Mutating a minibinder against a hydrogenase delta subunit

A glutamate near the end of a target helix is the landmark of this site, with a row of the binder's arginines gathered around it. The target is the delta subunit of a bacterial methyl-viologen-reducing hydrogenase, or possibly one domain of it.

Target sequence: MARIVGFCCNYTAQVPVDVLEKEGVIGEGVIIRRLPCTGRLQVSELLDAFSDGAEAVFVAGCKMETCHNKTGSLRASKRVKYAKSLIEELGMDPQLVEMFFADRGSTADVVEAIKEMEKRTTKRSA

The 63-residue starting binder: PSFFKPKGSVEEVARRLERVFRRVRKEANGGGVVSREEAERIMRILKKLARIYIKEIEEEENQ

In silico complex, binder last:
């Protein structure tokens, strides 16, 4: 069961999640789903990840200035914003779904998104 | 671990679900971000999430 699900544009770096987990860079249970374009990602697909057991969901799209389809990441960000509003209304933390923009080919940008979502899923007693 | 904000009651979850359904239906009827077909999928999934929330409430009550 995936703890964190990322929907990543094919133009973002492919992140070797299994290697990074073994090295202790990220935790276990991270799944990356790659898409030709995040602009076709639907709100229901984001929400369905939560219903399947994900603790957090993110989208990584290309930055507007380097994106082959300039409107795709914009459309994805609008859908993420709507998803945030829906889960918040239901009683979930809206920060558990998030949009990130990554430089083309940047492993670091995608890893940073993963680490941010891991931080958001950690409960703090203080 | 719970991903929902501070615990509510089952009645509060039902009220929240009803409100969010109204928002989704209004958005779909107004030609907004989601189509009517997508709105139906969204509402089905939101119901699943609400059931998860209710189950967490019940589990906390059981210790």
């Amino acid at each position: 069961m995936a703890r964190i699900v990322g929907f990543c544009c094919n133009y973002t770096a492919q992140v070797p999640v299994d290697v990074l987990e073994k090295e202790g860079v990220i935790g276990e249970g991270v799944i990356i789903r790659r898409l030709p374009c995040t602009g076709r990602l639907q709100v229901s697909e984001l929400l369905d990840a939560f219903s399947d057991g994900a603790e957090a969901v993110f989208v990584a799209g290309c930055k507007m200035e380097t994106c082959h389809n300039k409107t795709g990441s914009l459309r994805a960000s609008k859908r993420v914003k709507y998803a945030k509003s829906l889960i918040e209304e239901l009683g979930m933390d809206p920060q558990l779904v998030e949009m990130f923009f990554a430089d083309r080919g940047s492993t670091a940008d995608v890893v940073e998104a993963i680490k941010e979502m891991e931080k958001r899923t950690t409960k703090r007693s203080a | 671990p719970s991903f929902f904000k501070p615990k509510g009651s089952v009645e509060e979850v039902a009220r929240r679900l009803e409100r969010v359904f109204r928002r989704v239906r209004k958005e779909a009827n107004g030609g907004g971000v989601v189509s009517r077909e997508e709105a139906e999928r969204i509402m089905r999934i939101l119901k699943k999430l609400a059931r998860i929330y209710i189950k967490e409430i019940e589990e906390e009550e059981n210790q």

Nothing here is measured in a lab: every structure and every outcome is computed.

The binder presents two helices and two loops. Its first helix brings R16, R19 and R23 to that glutamate, target E89, while its second lies along the target helix bearing S44, L47 and S51. Its N-terminal loop meets target L90, G91 and M92, and its connecting loop meets target R79 and Y82. Each design is made from, and compared with, the best so far, called the parent sequence.

Is there any binding penalty from E27I? Prediction: yes, a penalty is expected. Binder E27, in the first helix, rests against target Y82, and isoleucine does too. Along that helix, however, V20 and V24 lose touch with target L86, and R16 loses its hydrogen bond to the target E89 backbone. The branched side chain may shift how the helix sits. The parent sequence stays.

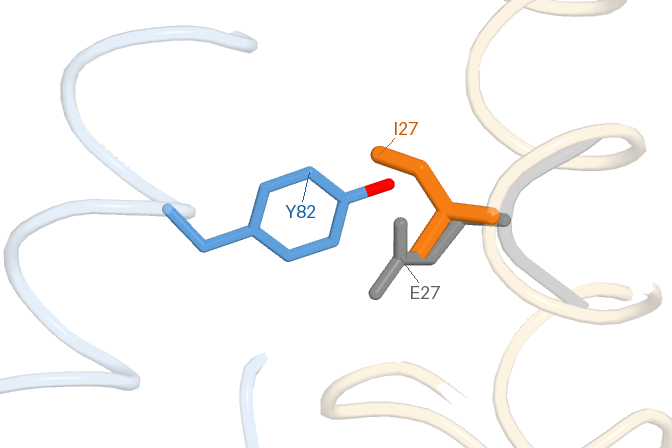
E27I beside target Y82, with the old side chain in gray, the new one in orange and the target in blue. Dashes in these pictures mark polar contacts in a single prediction; some don't hold up in repeat predictions, and the text doesn't count them.

Frankly, is P6K bad news for binding? Prediction: no, it is neutral news in the model. Neither proline nor lysine at this N-terminal loop position holds a lasting contact with the target. Binder K5 gains a contact with target M92, and binder K48 a salt bridge with target D48, without evident benefit. The mutation is not kept.

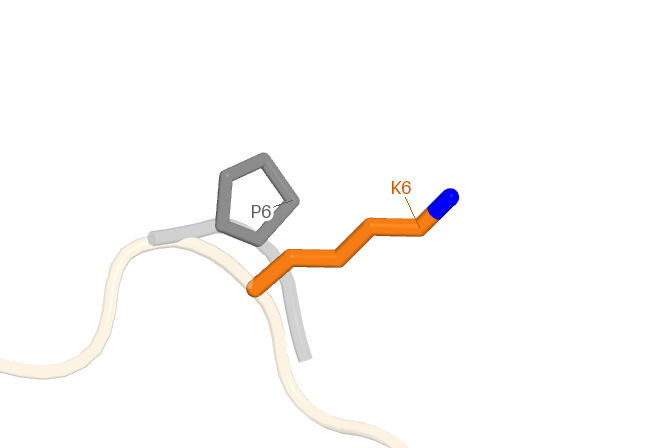
P6K, with no target residue near enough to be drawn.

If you tried F4V/L46T, what would you anticipate for binding? Prediction: essentially no computed change. In the binder's loop, F4 spans target L90, G91 and M92, whereas the smaller valine reaches only M92. In the second helix, position 46 trades target L47 for L90. Either both mutations are tolerated or their effects cancel, and neither is carried forward.

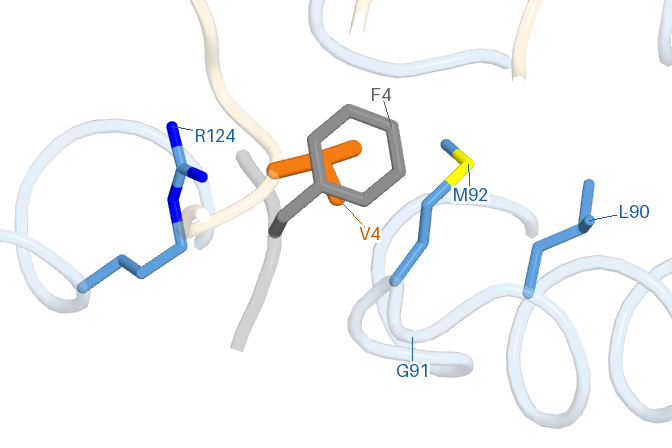
F4V with target L90, G91, M92 and R124.

True or false: V34I/L49I makes a weaker binder in the model? Prediction: false; modelled binding barely shifts. Binder position 34, in the connecting loop, still touches target Y82, and position 49, in the second helix, still touches target F50, S51 and L90. Similar hydrophobic side chains seem to do similar work, although binder R16 and V20 each give up a contact. The parent sequence is unchanged.

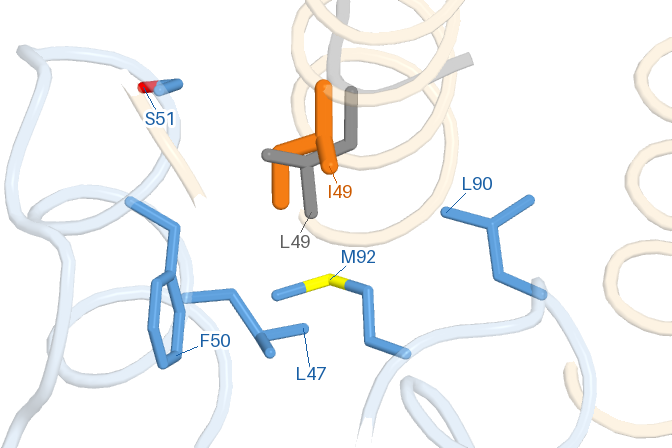
L49I among target L47, F50, S51, L90 and M92.

After V33Y/E38T, does the binder hold the target more or less avidly? Prediction: far less avidly, as computed. Binder E38, early in the second helix, lies against target Q42 and hydrogen-bonds to the backbone of target V43 and S44 and to the S44 side chain. Threonine keeps none of this. Meanwhile binder position 33 moves from target R79 to Y82. A carboxylate suits the exposed amides at the start of a helix, so its removal is a plausible cause, but the mutations are not tested apart. Both are dropped.

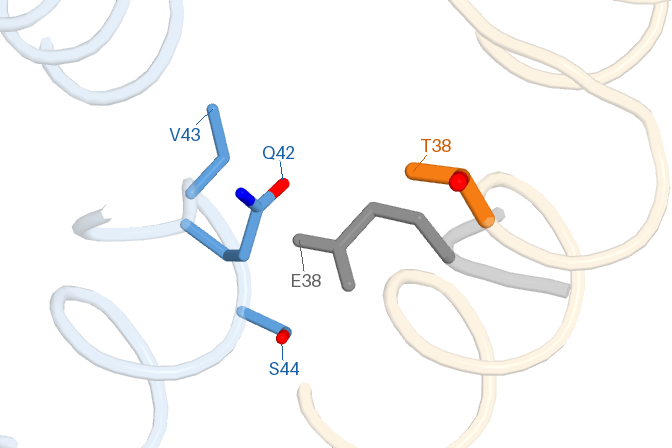
E38T with target Q42, V43 and S44.

How would you categorise F4N/K5R: affinity-enhancing, affinity-reducing or affinity-neutral? Prediction: affinity-enhancing in the model. Binder N4 keeps phenylalanine's contact with target M92, leaves L90 and G91, and hydrogen-bonds to the target A54 backbone. Binder K5 has a backbone hydrogen bond with target G91, but R5 has no steady partner. Nearby, binder F3 gains target T121, and binder P6 settles against target G91 and M92. The loop appears to find a better seat, though neither mutation can take sole credit. This design becomes the parent sequence.

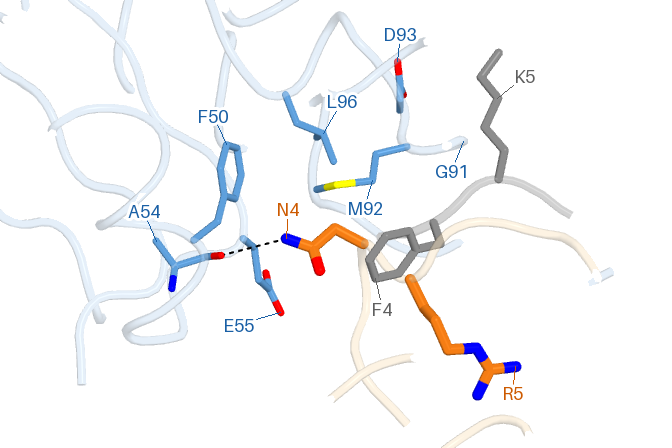
F4N/K5R with target F50, A54, E55, G91, M92, D93 and L96.

Does F3W/R5M carry any binding penalty? Prediction: yes, computed binding falls. Binder F3 nestles against target E55, L96 and T121. Tryptophan leaves T121, reaches target F50 and M92, and hydrogen-bonds to the target backbone at A54 and D93. Binder M5, unlike arginine, lies on target L90, G91 and M92. Yet binder N4 loses its hold on target A54 and M92, so the new contacts may displace more useful ones. Neither mutation is kept.

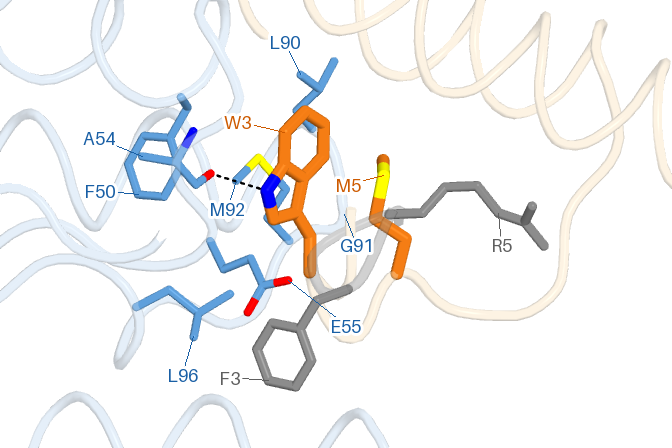
F3W/R5M near target F50, A54, E55, L90, G91, M92 and L96, with the old binder superimposed on the new pose.

Plainly put, is F3Q/I45R bad news for binding? Prediction: yes, modelled binding suffers. Binder Q3 retains only target E55, giving up L96 and T121. In the second helix, I45 touches target S44, L47 and D48; arginine loses S44 and adds a salt bridge to D48. That charge pair may not repay the loss of hydrophobic side chains, but the blame cannot be divided. The parent sequence stands.

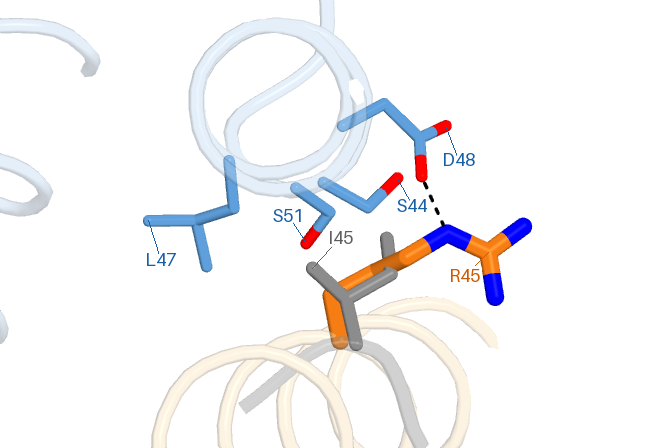
I45R with target S44, L47, D48 and S51.

Suppose you tried F3W/N4I: what outcome would you anticipate? Prediction: a decline in expected binding. Binder I4 has no stable contact, where asparagine engages target A54 and M92. Binder W3 takes over those partners and keeps target E55 and L96, but leaves T121. One large ring apparently cannot replace the work of the earlier pair, and the design is set aside.

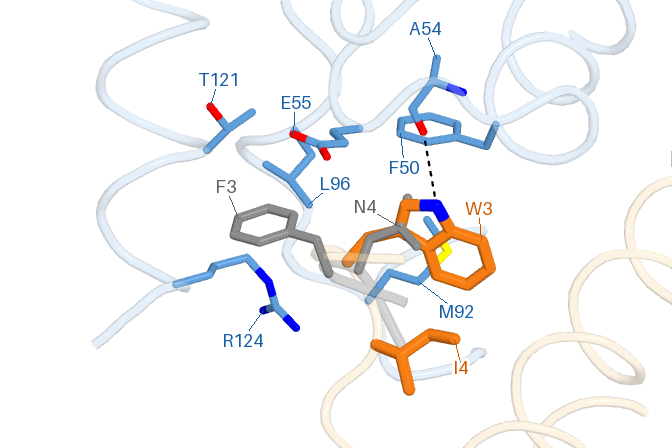
F3W/N4I with target F50, A54, E55, M92, L96, T121 and R124.

With F3I/V34E, does the binder bind more or less avidly? Prediction: less avidly, the model suggests. Binder I3 gives up target L96 and leans toward R124 and S125. Binder E34 exchanges valine's packing against target V43 and Y82 for salt bridges with target R75 and R79. Exposed salt bridges compete with water and may be worth less than the lost packing, though either mutation could be responsible. Both are discarded.

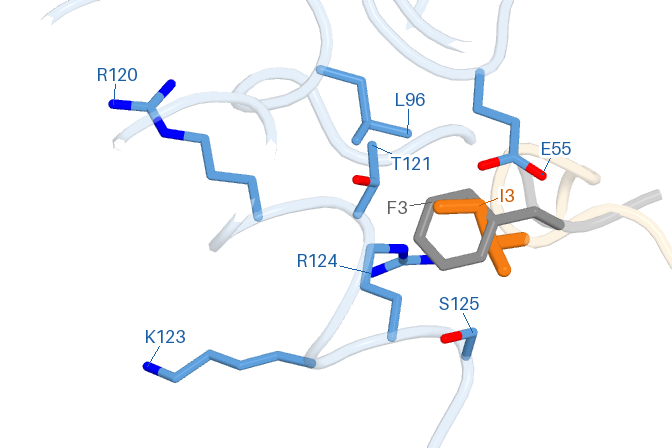
F3I with target E55, L96, T121, R124 and S125 among its neighbours.

Where does F3W alone belong: affinity-enhancing, affinity-reducing or affinity-neutral? Prediction: computed to be affinity-reducing. Tryptophan keeps phenylalanine's partners, target E55, L96 and T121, and adds packing with target R124 and hydrogen bonds to E55 and R124. These contacts do not explain the decline, but this single mutation does show a predicted preference for phenylalanine. F3 stays.

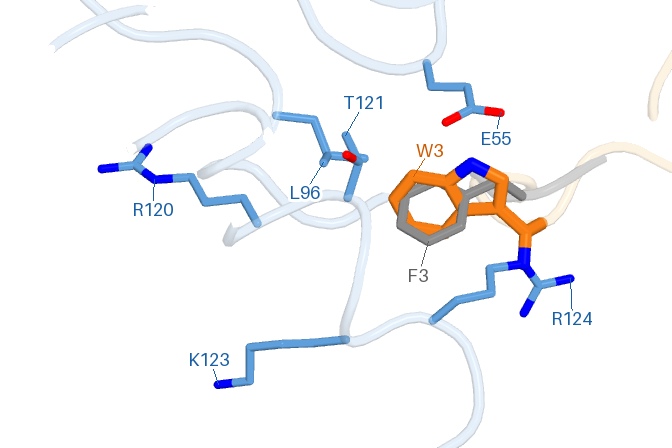
F3W with target E55, L96, R120, T121, K123 and R124.

Any binding penalty from L46V? Prediction: none; the model finds a bonus. In the binder's second helix, leucine touches target L47, while valine touches target L90 instead. Binder F3 also gains target R124, binder N4 hydrogen-bonds to the target E55 backbone, and binder R16 moves its hydrogen bond from the backbone of target L90 to that of E89. A compact hydrophobic side chain may let the surfaces settle together. Threonine reaches L90 too, without a gain, but it is polar and comes paired with F4V in an earlier background. L46V joins the parent sequence.

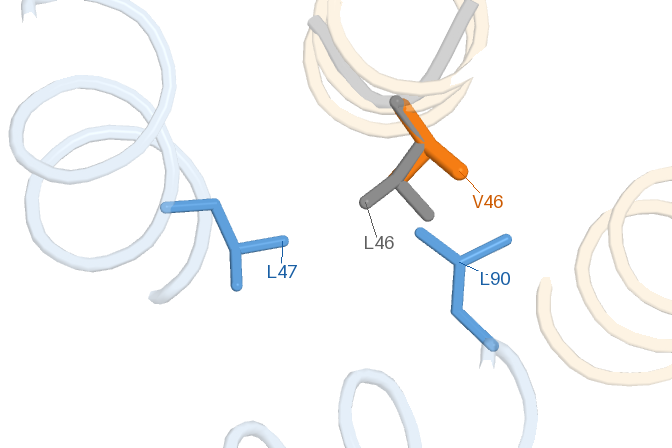
L46V with target L47 and L90.

Honestly, is F3Y/E38Y bad news for binding? Prediction: yes, expected binding suffers greatly. Binder Y3 keeps target E55 but loses L96, T121 and R124. Binder Y38 touches only target Q42, without glutamate's hydrogen bonds to target V43 and S44. This again suggests that E38 matters, although the losses at position 3 could contribute as much. The parent sequence remains.

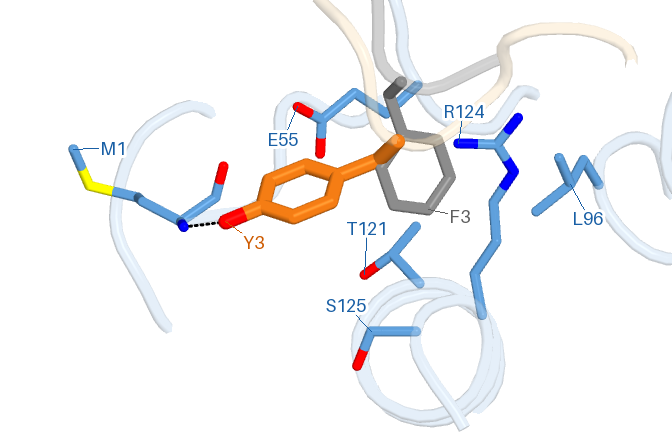
F3Y with target M1, E55, L96, T121, R124 and S125.

If you put F3W/K48R into the binder, what would you expect? Prediction: a large decline in modelled binding. In the second helix, R48 preserves lysine's contact with target S51 and salt bridge with target D52, and adds a hydrogen bond to S51. Binder W3 loses target T121 and the hydrogen bond to R124, while binder N4 and R16 lose their hydrogen bonds to the target backbone. Tryptophan is a suspect, given its result alone, but K48R may add to the damage. Neither is retained.

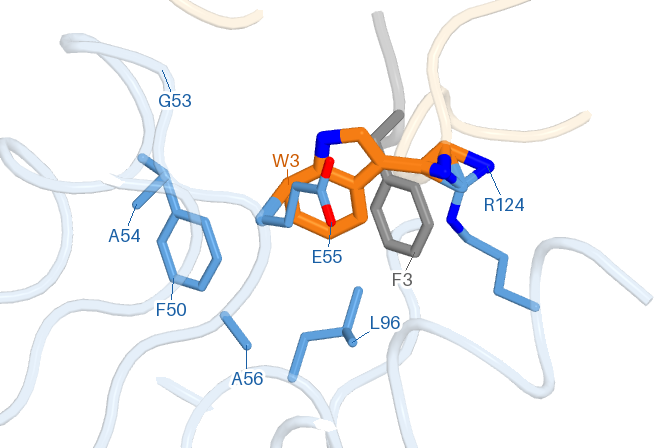
F3W with target F50, G53, A54, E55, A56, L96 and R124.

True or false: V46R weakens computed binding? Prediction: true, it is modelled as far weaker. Binder R46 loses valine's contact with target L90 and finds no steady replacement, and binder F3 comes away from target L96 and T121. A long, charged side chain probably fits poorly by the target's leucines, with effects that reach the loop. V46 stays.

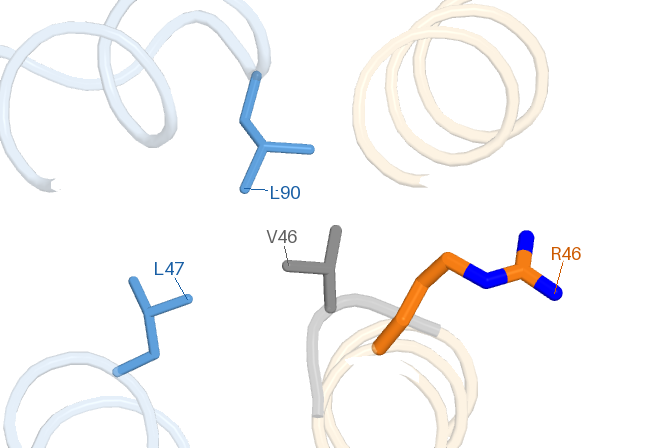
V46R with target L47 and L90.

After Y53M, is the target bound more or less avidly? Prediction: less avidly, by computation. Binder Y53, in the second helix, only grazes target L90 and M92, whereas methionine sits against both. Binder F3 then shifts from target T121 and R124 toward F50 and M92, and binder N4 loses its hydrogen bond to target A54. Tyrosine may help indirectly by positioning the loop. The mutation is not kept.

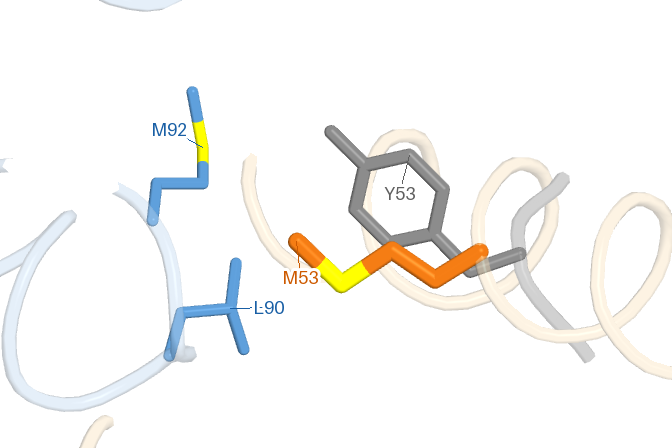
Y53M with target L90 and M92.

The best design overall carries F4N/K5R/L46V. It is predicted to bind far better than the starting binder, and its interface is modelled with confidence.

Final sequence: PSFNRPKGSVEEVARRLERVFRRVRKEANGGGVVSREEAERIMRIVKKLARIYIKEIEEEENQ

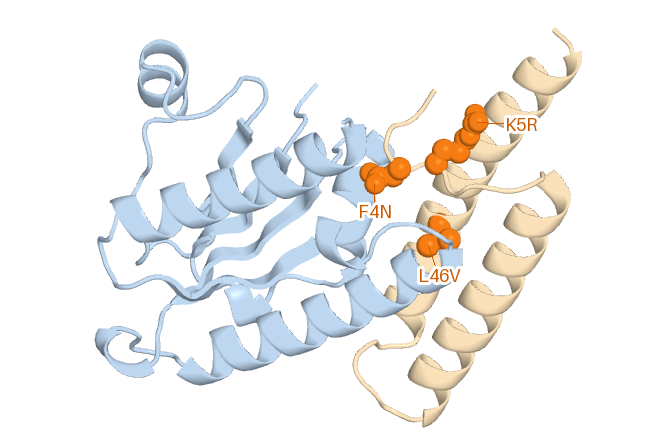
The whole final complex, with the target in pale blue, the binder in pale orange and the side chains changed by F4N/K5R/L46V as orange spheres.

So what does this target want from a binder? In the N-terminal loop, the predictions favor phenylalanine at position 3, against target E55, L96, T121 and R124, and asparagine at position 4, hydrogen-bonded to the backbone of target A54 and E55, although its benefit is seen only alongside K5R. At binder position 46 they favor a compact hydrophobic valine facing target L90, flanked by binder I42, I45 and L49 along the target helix from V43 to S51.

The favored design also keeps binder E38 at the start of that helix, binder R16, R19 and R23 around target E89, and binder E27 and V34 against target Y82. The case for E38 rests on paired mutations, and that for the arginines on contacts alone. The predictions argue against tryptophan at binder position 3, isoleucine at 27, arginine at 46 and methionine at 53, and they counsel caution over any new contact that comes at the cost of the hydrogen bonds from binder N4 or E38.